How does a protein grip a surface where greasy side chains lie among charged ones? Covering a nonpolar group releases ordered water, but covering a carboxylate strips away hydrogen bonds that are costly to leave unreplaced. Our target, an IrrE N-terminal-like domain-containing protein from Flavobacteriales, poses this problem across a site built from helices and loops.

Target sequence: MPVKEKSLEVEKILFFLDEIGIKVVEKDLDNTFLPGLALGPSCIYIDFDKLLYPGDILHEAGHLAVTTTVERELVGTDKMATNWPTEGEEIATILWSFAAAKHLKLPIEFVFHPNGYKNDSEWLISNFNDENYIGLPFLEWAGLTLGKERAANEGKEAFPAMIKWLRE

Starting nanobody (VHH) sequence: EVQLVESGGGVVQPGGSLRLSCAASGFSVYASKMSWVRQAPGKGPEWVSSIGALLGRILYADSVKGRFTISRDNSKNTLYLQMNSLRPEDTALYYCAKETIYYSYVEYSSQGTLVTVSS

Structure prediction before any mutation:
């Protein structure tokens, strides 16, 4: 079978994940929740032949990123909490992926695509472009970024600027 | 644990109204994407309406627009469907569902409550 060529956008994402410390492992995958993607302990498994929506990589990375280091090592094992991710973690992941897309200078539609967010994709894009950052309290509480008030008090840039990408 | 318990179904004449309720436990309706789905006898499931997490973006199937209203009460952790101007083709088993925010897969669903619209 011919090897699929990775797009420049995918190469940017893979380089970023390496820089922030999220492992990516190429692997043949069967039926997965997201096409061509699965999560493992502190890693993302990618089957590039089955990957349909490369922005999903940032969504999965966000789940690892907002999970503590200890729990991240349990992902994909029988020791991981059965309620993971919680609704709050999902919402935080969505906002994390927005920050990642801005950081990488990717079109926001790349992450907020209609297959992932269905009828909500345009609505989410509109809210985030209007600086209505759903999920910001979680990211700030977890130490990943600062809201406007705290950023001003500390002389730092506010979200979507990130002070770190992975929760400890 | 996660539970979804619906109520409010019954028999009603054409033009009548019913209000369905879906009480949730084990998760927050406010923080979740919630939907109503119906299944008429001998047919596949049909999405009716949804309300999105947090800000609550509301969507309706064209077949029910203007007649049905989805809502939620965060203090009771309950989802509602107000059904007005009911027609015989609205006859179906109605159930509520909690969907994943990403990809909108049905994560949990209720057992369903029968709505029969007949003269």
């Amino acid at each position: 079978m011919p090897v699929k060529e990775k797009s420049l956008e995918v190469e940017k994402i893979l380089f970023f994940l390496d820089e922030i410390g999220i492992k990516v492992v190429e692997k043949d995958l069967d039926n997965t929740f997201l096409p061509g993607l699965a999560l493992g302990p502190s890693c993302i498994y990618i089957d590039f032949d089955k990957l349909l929506y490369p922005g999903d990589i940032l969504h999965e990375a966000g789940h690892l990123a907002v999970t503590t280091t200890v729990e991240r090592e349990l992902v994909g094992t029988d020791k991981m909490a059965t309620n993971w991710p919680t609704e709050g973690e999902e919402i935080a992941t969505i906002l994390w992926s927005f920050a990642a897309a801005k950081h990488l200078k990717l079109p926001i539609e790349f992450v907020f695509h209609p297959n992932g967010y269905k009828n909500d994709s345009e609505w989410l894009i509109s809210n985030f472009n209007d600086e209505n950052y759903i999920g910001l309290p979680f990211l700030e509480w977890a130490g990943l970024t600062l809201g406007k008030e705290r950023a001003a008090n500390e002389g730092k840039e506010a979200f979507p600027a990130m002070i770190k990408w992975l929760r400890e | 644990e996660v539970q979804l318990v619906e109520s409010g179904g019954g028999v009603v004449q054409p033009g009548g109204s019913l209000r369905l309720s879906c009480a949730a436990s084990g998760f927050s309706v406010y923080a979740s994407k919630m939907s109503w789905v119906r299944q008429a006898p001998g047919k596949g499931p049909e999405w009716v309406s949804s309300i999105g997490a947090l800000l609550g973006r509301i969507l309706y199937a064209d077949s029910v627009k203007g007649r049905f209203t989805i809502s939620r009460d965060n203090s009771k952790n309950t989802l509602y469907l107000q059904m007005n101007s009911l027609r015989p083709e609205d006859t179906a088993l109605y159930y509520c569902a909690k969907e994943t925010i990403y990809y909108s897969y049905v994560e949990y669903s209720s057992q369903g409550t029968l709505v029969t619209v007949s003269s």

Every structure and binding effect here comes from computation, and none from measurement. Numbering runs sequentially along each chain, without an antibody scheme. Mutations are always in the binder, in or beside its recognition loops, CDR1 to CDR3, and each round is compared with the baseline, the best design so far.

Round 1. What happens when p.Tyr103Trp enlarges an aromatic ring in CDR3?

Prediction: The mutation is predicted to weaken binding. Tryptophan adds bulk and gives up the phenolic hydroxyl, but neither design can be placed reliably on the target, so contacts cannot explain the result. The starting design remains the baseline.

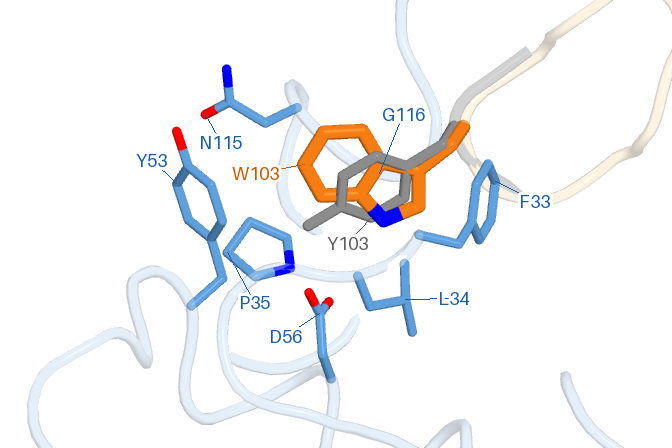
Close-up of p.Tyr103Trp, with the old side chain gray, the new one orange, and target residues including Leu34, Asp56 and Asn115 blue. The close-ups each come from a single predicted structure, whose polar contacts are dashed; the text follows the consensus of the predictions, so the two can differ.

Round 2. What does p.Ala31Leu, a longer nonpolar side chain in CDR1, do?

Prediction: It is predicted to boost binding and is carried forward. The binder, previously of uncertain placement, now takes a defined position with its Leu31 against target Glu87. Leucine cannot pair with a charge, but it plausibly finds a surface in the methylene groups of the glutamate.

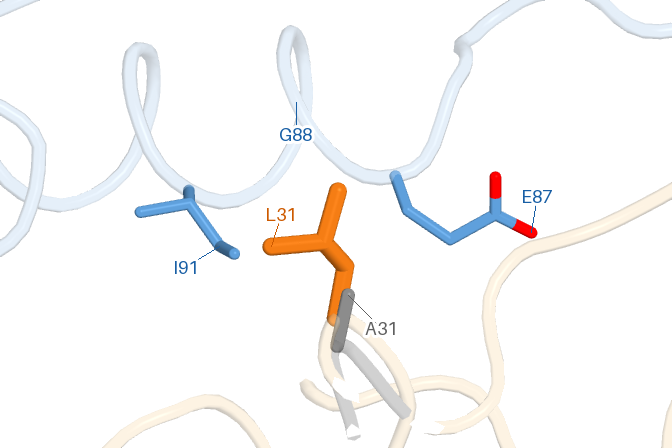
The p.Ala31Leu mutation beside target Glu87, Gly88 and Ile91.

Round 3. How does p.Leu55Tyr/p.Ser104Glu fare, with a ring in CDR2 and an acid in CDR3?

Prediction: Predicted binding is weaker, and the baseline stands. Beforehand, binder Leu55 rests against target Trp123 and Ile134, while binder Ser104 just grazes target Lys118. We might expect glutamate to attract that lysine, but the variant has no dependable docking geometry, and this round cannot separate the two mutations.

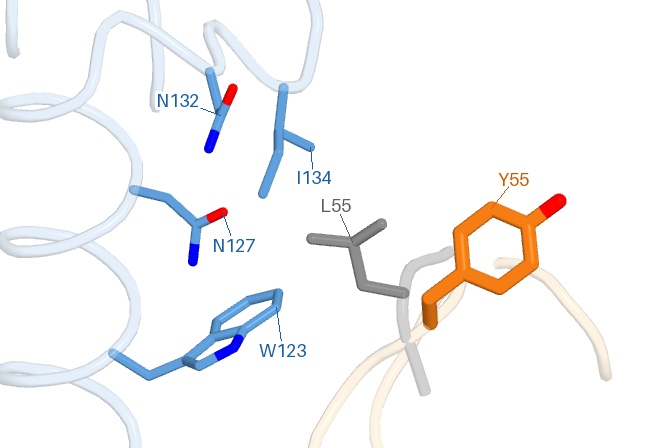
The p.Leu55Tyr mutation with target Trp123, Asn127, Asn132 and Ile134.

Round 4. What follows when p.Tyr102His exchanges one CDR3 ring for another?

Prediction: The exchange is computed to be unfavorable and is dropped. Binder Tyr102 nestles among target Leu34, Asp56, His59, Gly116 and Tyr117, hydrogen bonding to target Asp56 and His113. With histidine, the binder's placement becomes uncertain. The shorter side chain probably cannot both fill that space and reach those polar partners.

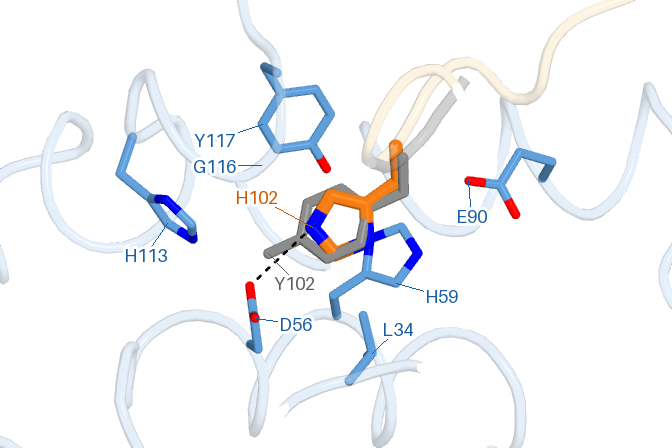
The p.Tyr102His mutation amid target residues including Asp56, His59, His113 and Tyr117.

Round 5. Glycine has no side chain, so what comes of supplying one in CDR2 with p.Gly52Ile?

Prediction: This is predicted to strengthen binding, and it joins the baseline. The glycine makes no consistent contact, and the isoleucine only brushes target Asp120. So light a touch hardly explains the gain, although a branched residue might help by restricting the loop's motion.

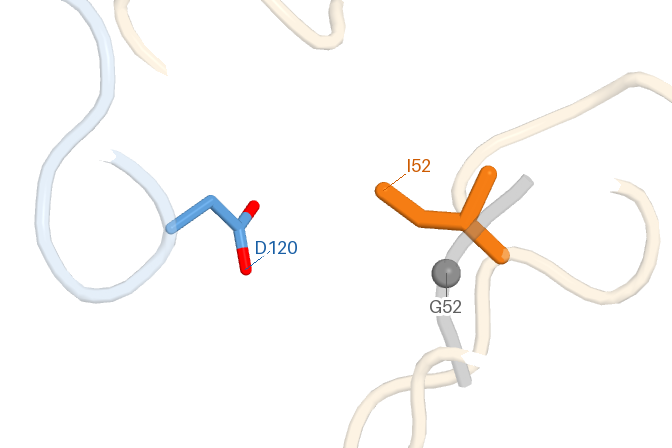
The p.Gly52Ile mutation near target Asp120.

Round 6. What is the effect of removing a CDR1 hydroxyl with p.Ser32Ala?

Prediction: The mutation is predicted to be harmless, with no clear benefit, so serine stays. Its hydrogen bond to target Glu87 gives way to a faint contact from alanine, and binder Glu107 comes near the like charge of that same glutamate. The bond may be worth little because water can replace it.

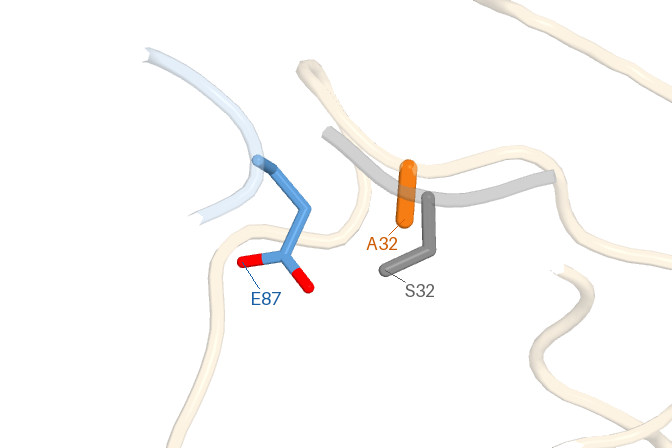
The p.Ser32Ala mutation next to target Glu87.

Round 7. Suppose p.Ser104Tyr puts a CDR3 hydroxyl at the end of a ring: what then?

Prediction: Predicted binding is far weaker, and serine is retained. Serine only skims target Lys118, yet with tyrosine the complex has no trustworthy arrangement. Glutamate here also accompanied a loss, so the position may need a small residue, whether for clearance or for loop shape.

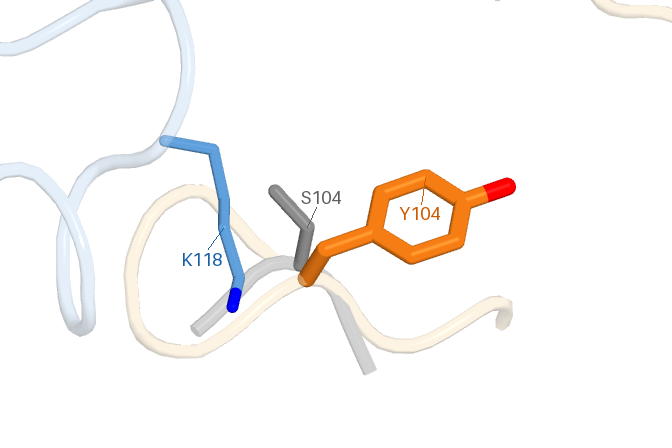
The p.Ser104Tyr mutation beside target Lys118.

Round 8. How does p.Leu31Phe/p.Tyr105Ala do, adding a ring to CDR1 while taking one from CDR3?

Prediction: The pair is predicted to diminish binding and is set aside. Binder Phe31 meets target Glu87 as leucine did. Binder Ala105 still touches target Phe33 but lacks the tyrosine's hydrogen bond to its backbone, and binder Tyr103 now leans on that phenylalanine too. Either extra bulk at 31 or lost surface at 105 could be responsible.

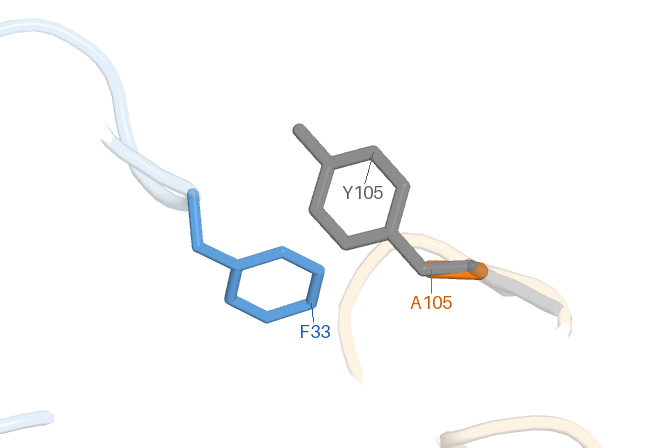
The p.Tyr105Ala mutation with target Phe33.

Round 9. What should we expect from p.Tyr102Glu, which places a negative charge in CDR3?

Prediction: It is computed to be strongly unfavorable, leaving the baseline unchanged. The tyrosine's ring contacts and its hydrogen bonds to target Asp56 and His113 give way to an unresolved binding mode. A likely reason is that glutamate removes the aromatic surface while bringing a carboxylate into an already acidic pocket.

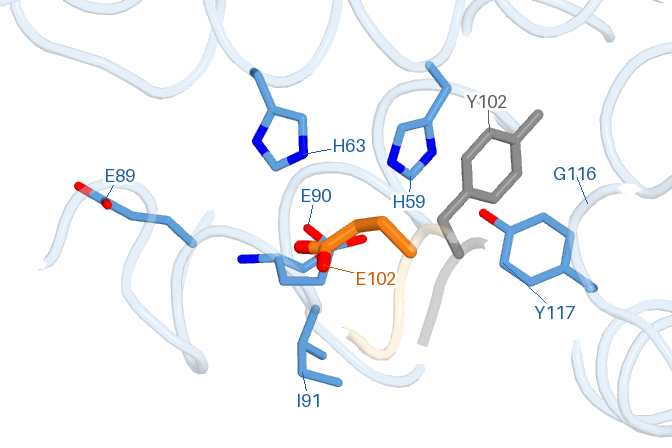
The p.Tyr102Glu variant laid onto the earlier design's pose, with target residues including His59, Glu89, Glu90 and Tyr117.

Round 10. And what of p.Tyr102Pro/p.Tyr105Arg, which replaces two CDR3 tyrosines?

Prediction: Together they are predicted to be very harmful, and neither is kept. Binder Pro102 retains only target His59 and Tyr117 as neighbors, losing the hydrogen bonds to target Asp56 and His113. Binder Arg105 preserves both the contact with target Phe33 and the bond to its backbone. Nearby, binder Thr100 reaches target Phe33 and binder Tyr103 leaves target His113. The lost contacts point toward proline, though it is not tested alone.

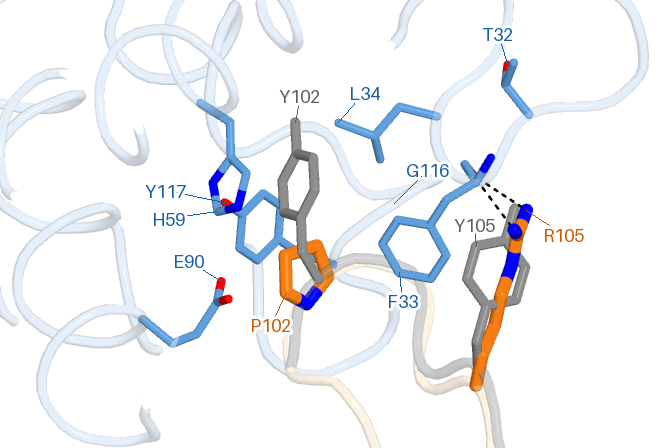
The p.Tyr102Pro/p.Tyr105Arg mutations with target residues including Phe33, His59 and Tyr117.

Round 11. What does p.Leu55Tyr do in CDR2 by itself?

Prediction: It is predicted to boost binding greatly and enters the baseline. Where leucine reaches target Trp123 and Ile134, tyrosine also covers target Ile91 and Leu124, apparently filling this hydrophobic patch more completely. Binder Leu54 gains contact with target Ile134, and binder Arg57 with target Asp120. This casts suspicion on p.Ser104Glu in round 3, although the baseline has also acquired Ile52 since then.

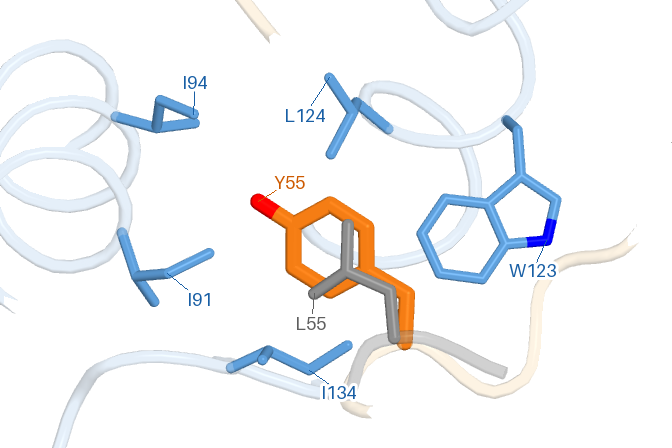
The p.Leu55Tyr mutation among target Ile91, Ile94, Trp123, Leu124 and Ile134.

Round 12. What results from p.Leu59His/p.Tyr105Phe, making the edge of CDR2 more polar and CDR3 less so?

Prediction: Predicted binding is stronger, and both mutations go forward. Binder Leu59 scarcely reaches target Asn119 and Asp120, whereas histidine lies against the first and hydrogen bonds to the second. Binder Phe105 gives up the bond to the backbone of target Phe33 but contacts both that residue and target Leu34.

Elsewhere, the backbones of binder Ser28 and Ile101 gain hydrogen bonds to target Glu87 and Glu90, respectively. Salt bridges disappear between binder Lys33 and target Asp120, and between binder Lys98 and target Glu87. Each new side chain seems suited to its neighbors, but neither can claim the credit alone.

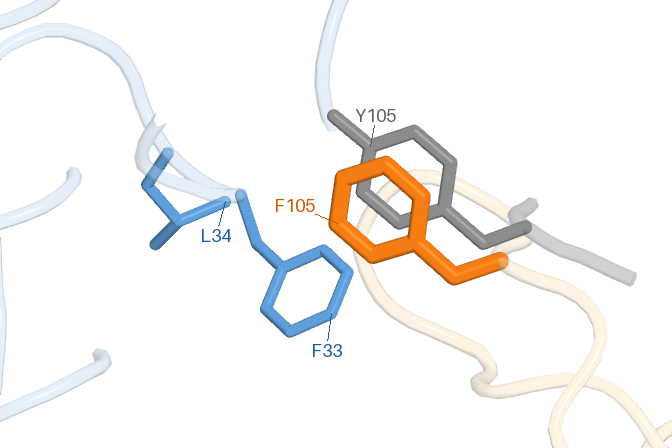
The p.Tyr105Phe mutation beside target Phe33 and Leu34.

Round 13. How does moving a methyl branch in CDR2, through p.Leu54Ile, affect things?

Prediction: Predicted binding is about the same, so leucine remains. Both isomers sit against target Ile91 and Ile134, suggesting that this surface accepts either shape. Binder Arg57 loses its hydrogen bond to the backbone of target Asn119 at no evident cost.

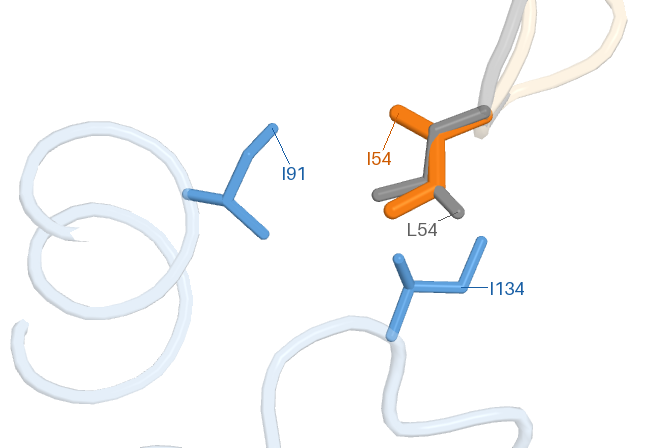
The p.Leu54Ile mutation with target Ile91 and Ile134.

Round 14. What happens when p.Arg57Ser trades a long, charged CDR2 side chain for a short, neutral one?

Prediction: The trade is predicted to weaken binding and is not adopted. Arginine lies along target Trp123 and Asp120, forms a salt bridge with that aspartate, and hydrogen bonds to the backbone of target Asn119. Serine still touches the tryptophan and bonds to the aspartate, but offers no charge.

Binder Lys33 takes over the salt bridge, and binder His59 the backbone bond. However, binder Ser28 and Ile101 lose their bonds to target Glu87 and Glu90, so arginine may help seat the whole interface.

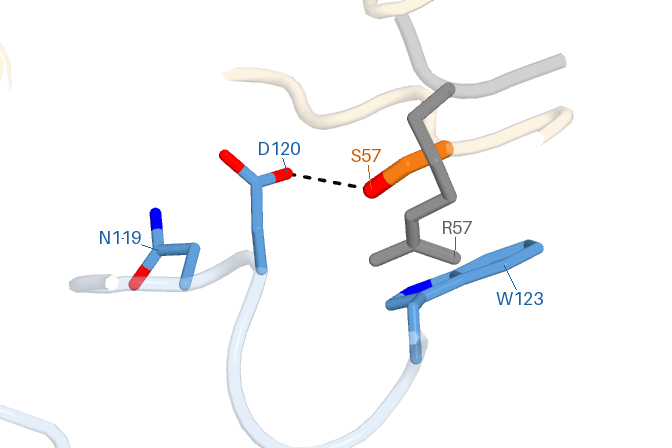
The p.Arg57Ser mutation near target Asn119, Asp120 and Trp123.

Round 15. How does CDR3 respond to p.Ile101Asn, an amide in place of a similarly sized hydrocarbon?

Prediction: This is predicted to diminish binding sharply, and isoleucine stays. Both residues contact target Glu90 and Ile94 and bond to the glutamate through their backbone, but asparagine loses target Tyr117. The binder shifts, separating its Tyr55 from target Ile91, loosening its Ser28 from target Glu87, and breaking the bond from its Tyr103 to target Asn115. Isoleucine probably serves as a nonpolar anchor where an amide is costly to bury.

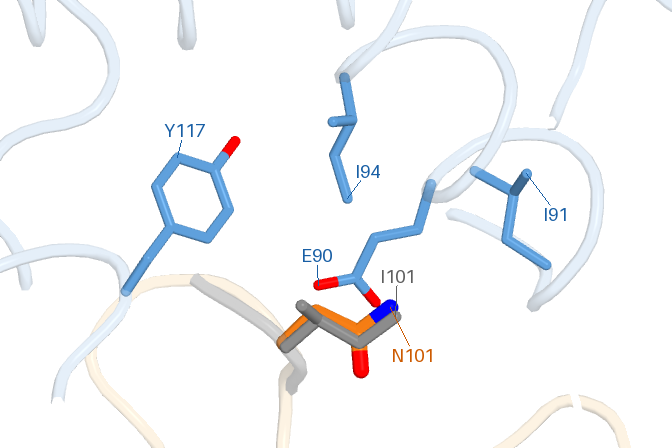
The p.Ile101Asn mutation among target Glu90, Ile91, Ile94 and Tyr117.

Round 16. What about an amide farther along CDR3, with p.Phe105Gln?

Prediction: It is computed to be roughly neutral, and the baseline holds. Phenylalanine touches target Phe33 and Leu34, while glutamine keeps only the former. An aromatic ring therefore appears dispensable here.

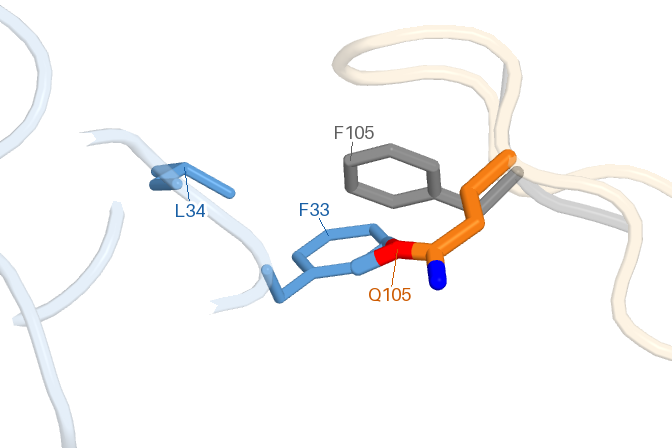
The p.Phe105Gln mutation with target Phe33 and Leu34.

Round 17. What does a positive charge do at that position, through p.Phe105Arg?

Prediction: Predicted binding is essentially unchanged, so phenylalanine is kept. Arginine loses target Leu34 but stays against target Phe33, which binder Tyr103 now contacts as well. Its long aliphatic stem may stand in for the ring.

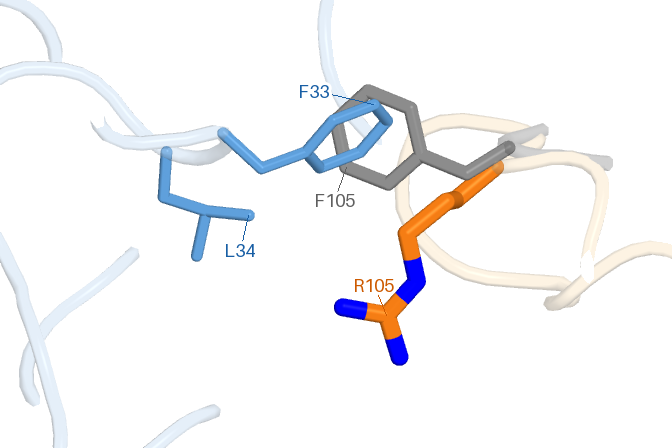
The p.Phe105Arg mutation alongside target Phe33 and Leu34.

The best design overall is the baseline from round 12, p.Ala31Leu/p.Gly52Ile/p.Leu55Tyr/p.Leu59His/p.Tyr105Phe. Its predicted binding is far stronger than that of the starting design, and its interface is modelled with confidence.

Final sequence: EVQLVESGGGVVQPGGSLRLSCAASGFSVYLSKMSWVRQAPGKGPEWVSSIIALYGRIHYADSVKGRFTISRDNSKNTLYLQMNSLRPEDTALYYCAKETIYYSFVEYSSQGTLVTVSS

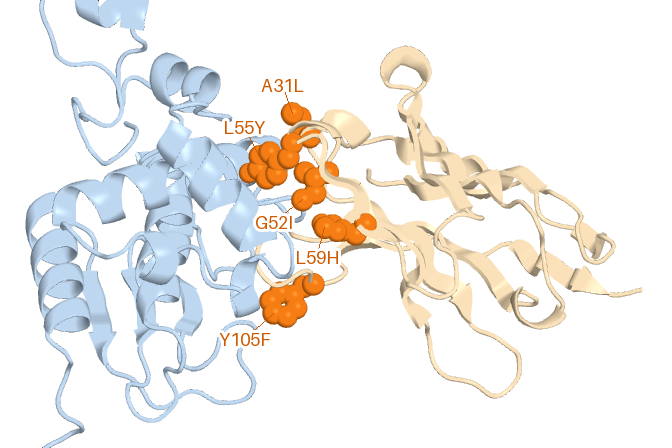
The whole final complex, with the target pale blue, the binder pale orange, and side chains that differ from the start as orange spheres.

What, then, does this target want from a binder? The predictions favor a CDR3 core of nonpolar Ile101 followed by Tyr102 and Tyr103. Both tyrosines combine ring contacts with hydrogen bonds to target Asp56, while the binder backbone at 101 and 102 bonds to target Glu90. In CDR2, they favor tyrosine at 55 over the hydrophobic patch around target Trp123, with leucine or isoleucine at 54 and isoleucine over glycine at 52. Binder Arg57 supplies a countercharge to target Asp120, with binder His59 as a polar neighbor, and in CDR1 leucine is preferred to alanine at 31.

Binder position 105 is more forgiving, accepting phenylalanine, glutamine or arginine against target Phe33, and position 32 takes serine or alanine. The predictions argue against replacing binder Tyr102, putting tryptophan at 103, enlarging Ser104, shortening Arg57 to serine or making position 101 polar. Overall, they favor a binder that covers the site's nonpolar surfaces closely while offering hydrogen bonds or a positive charge to the acids between them.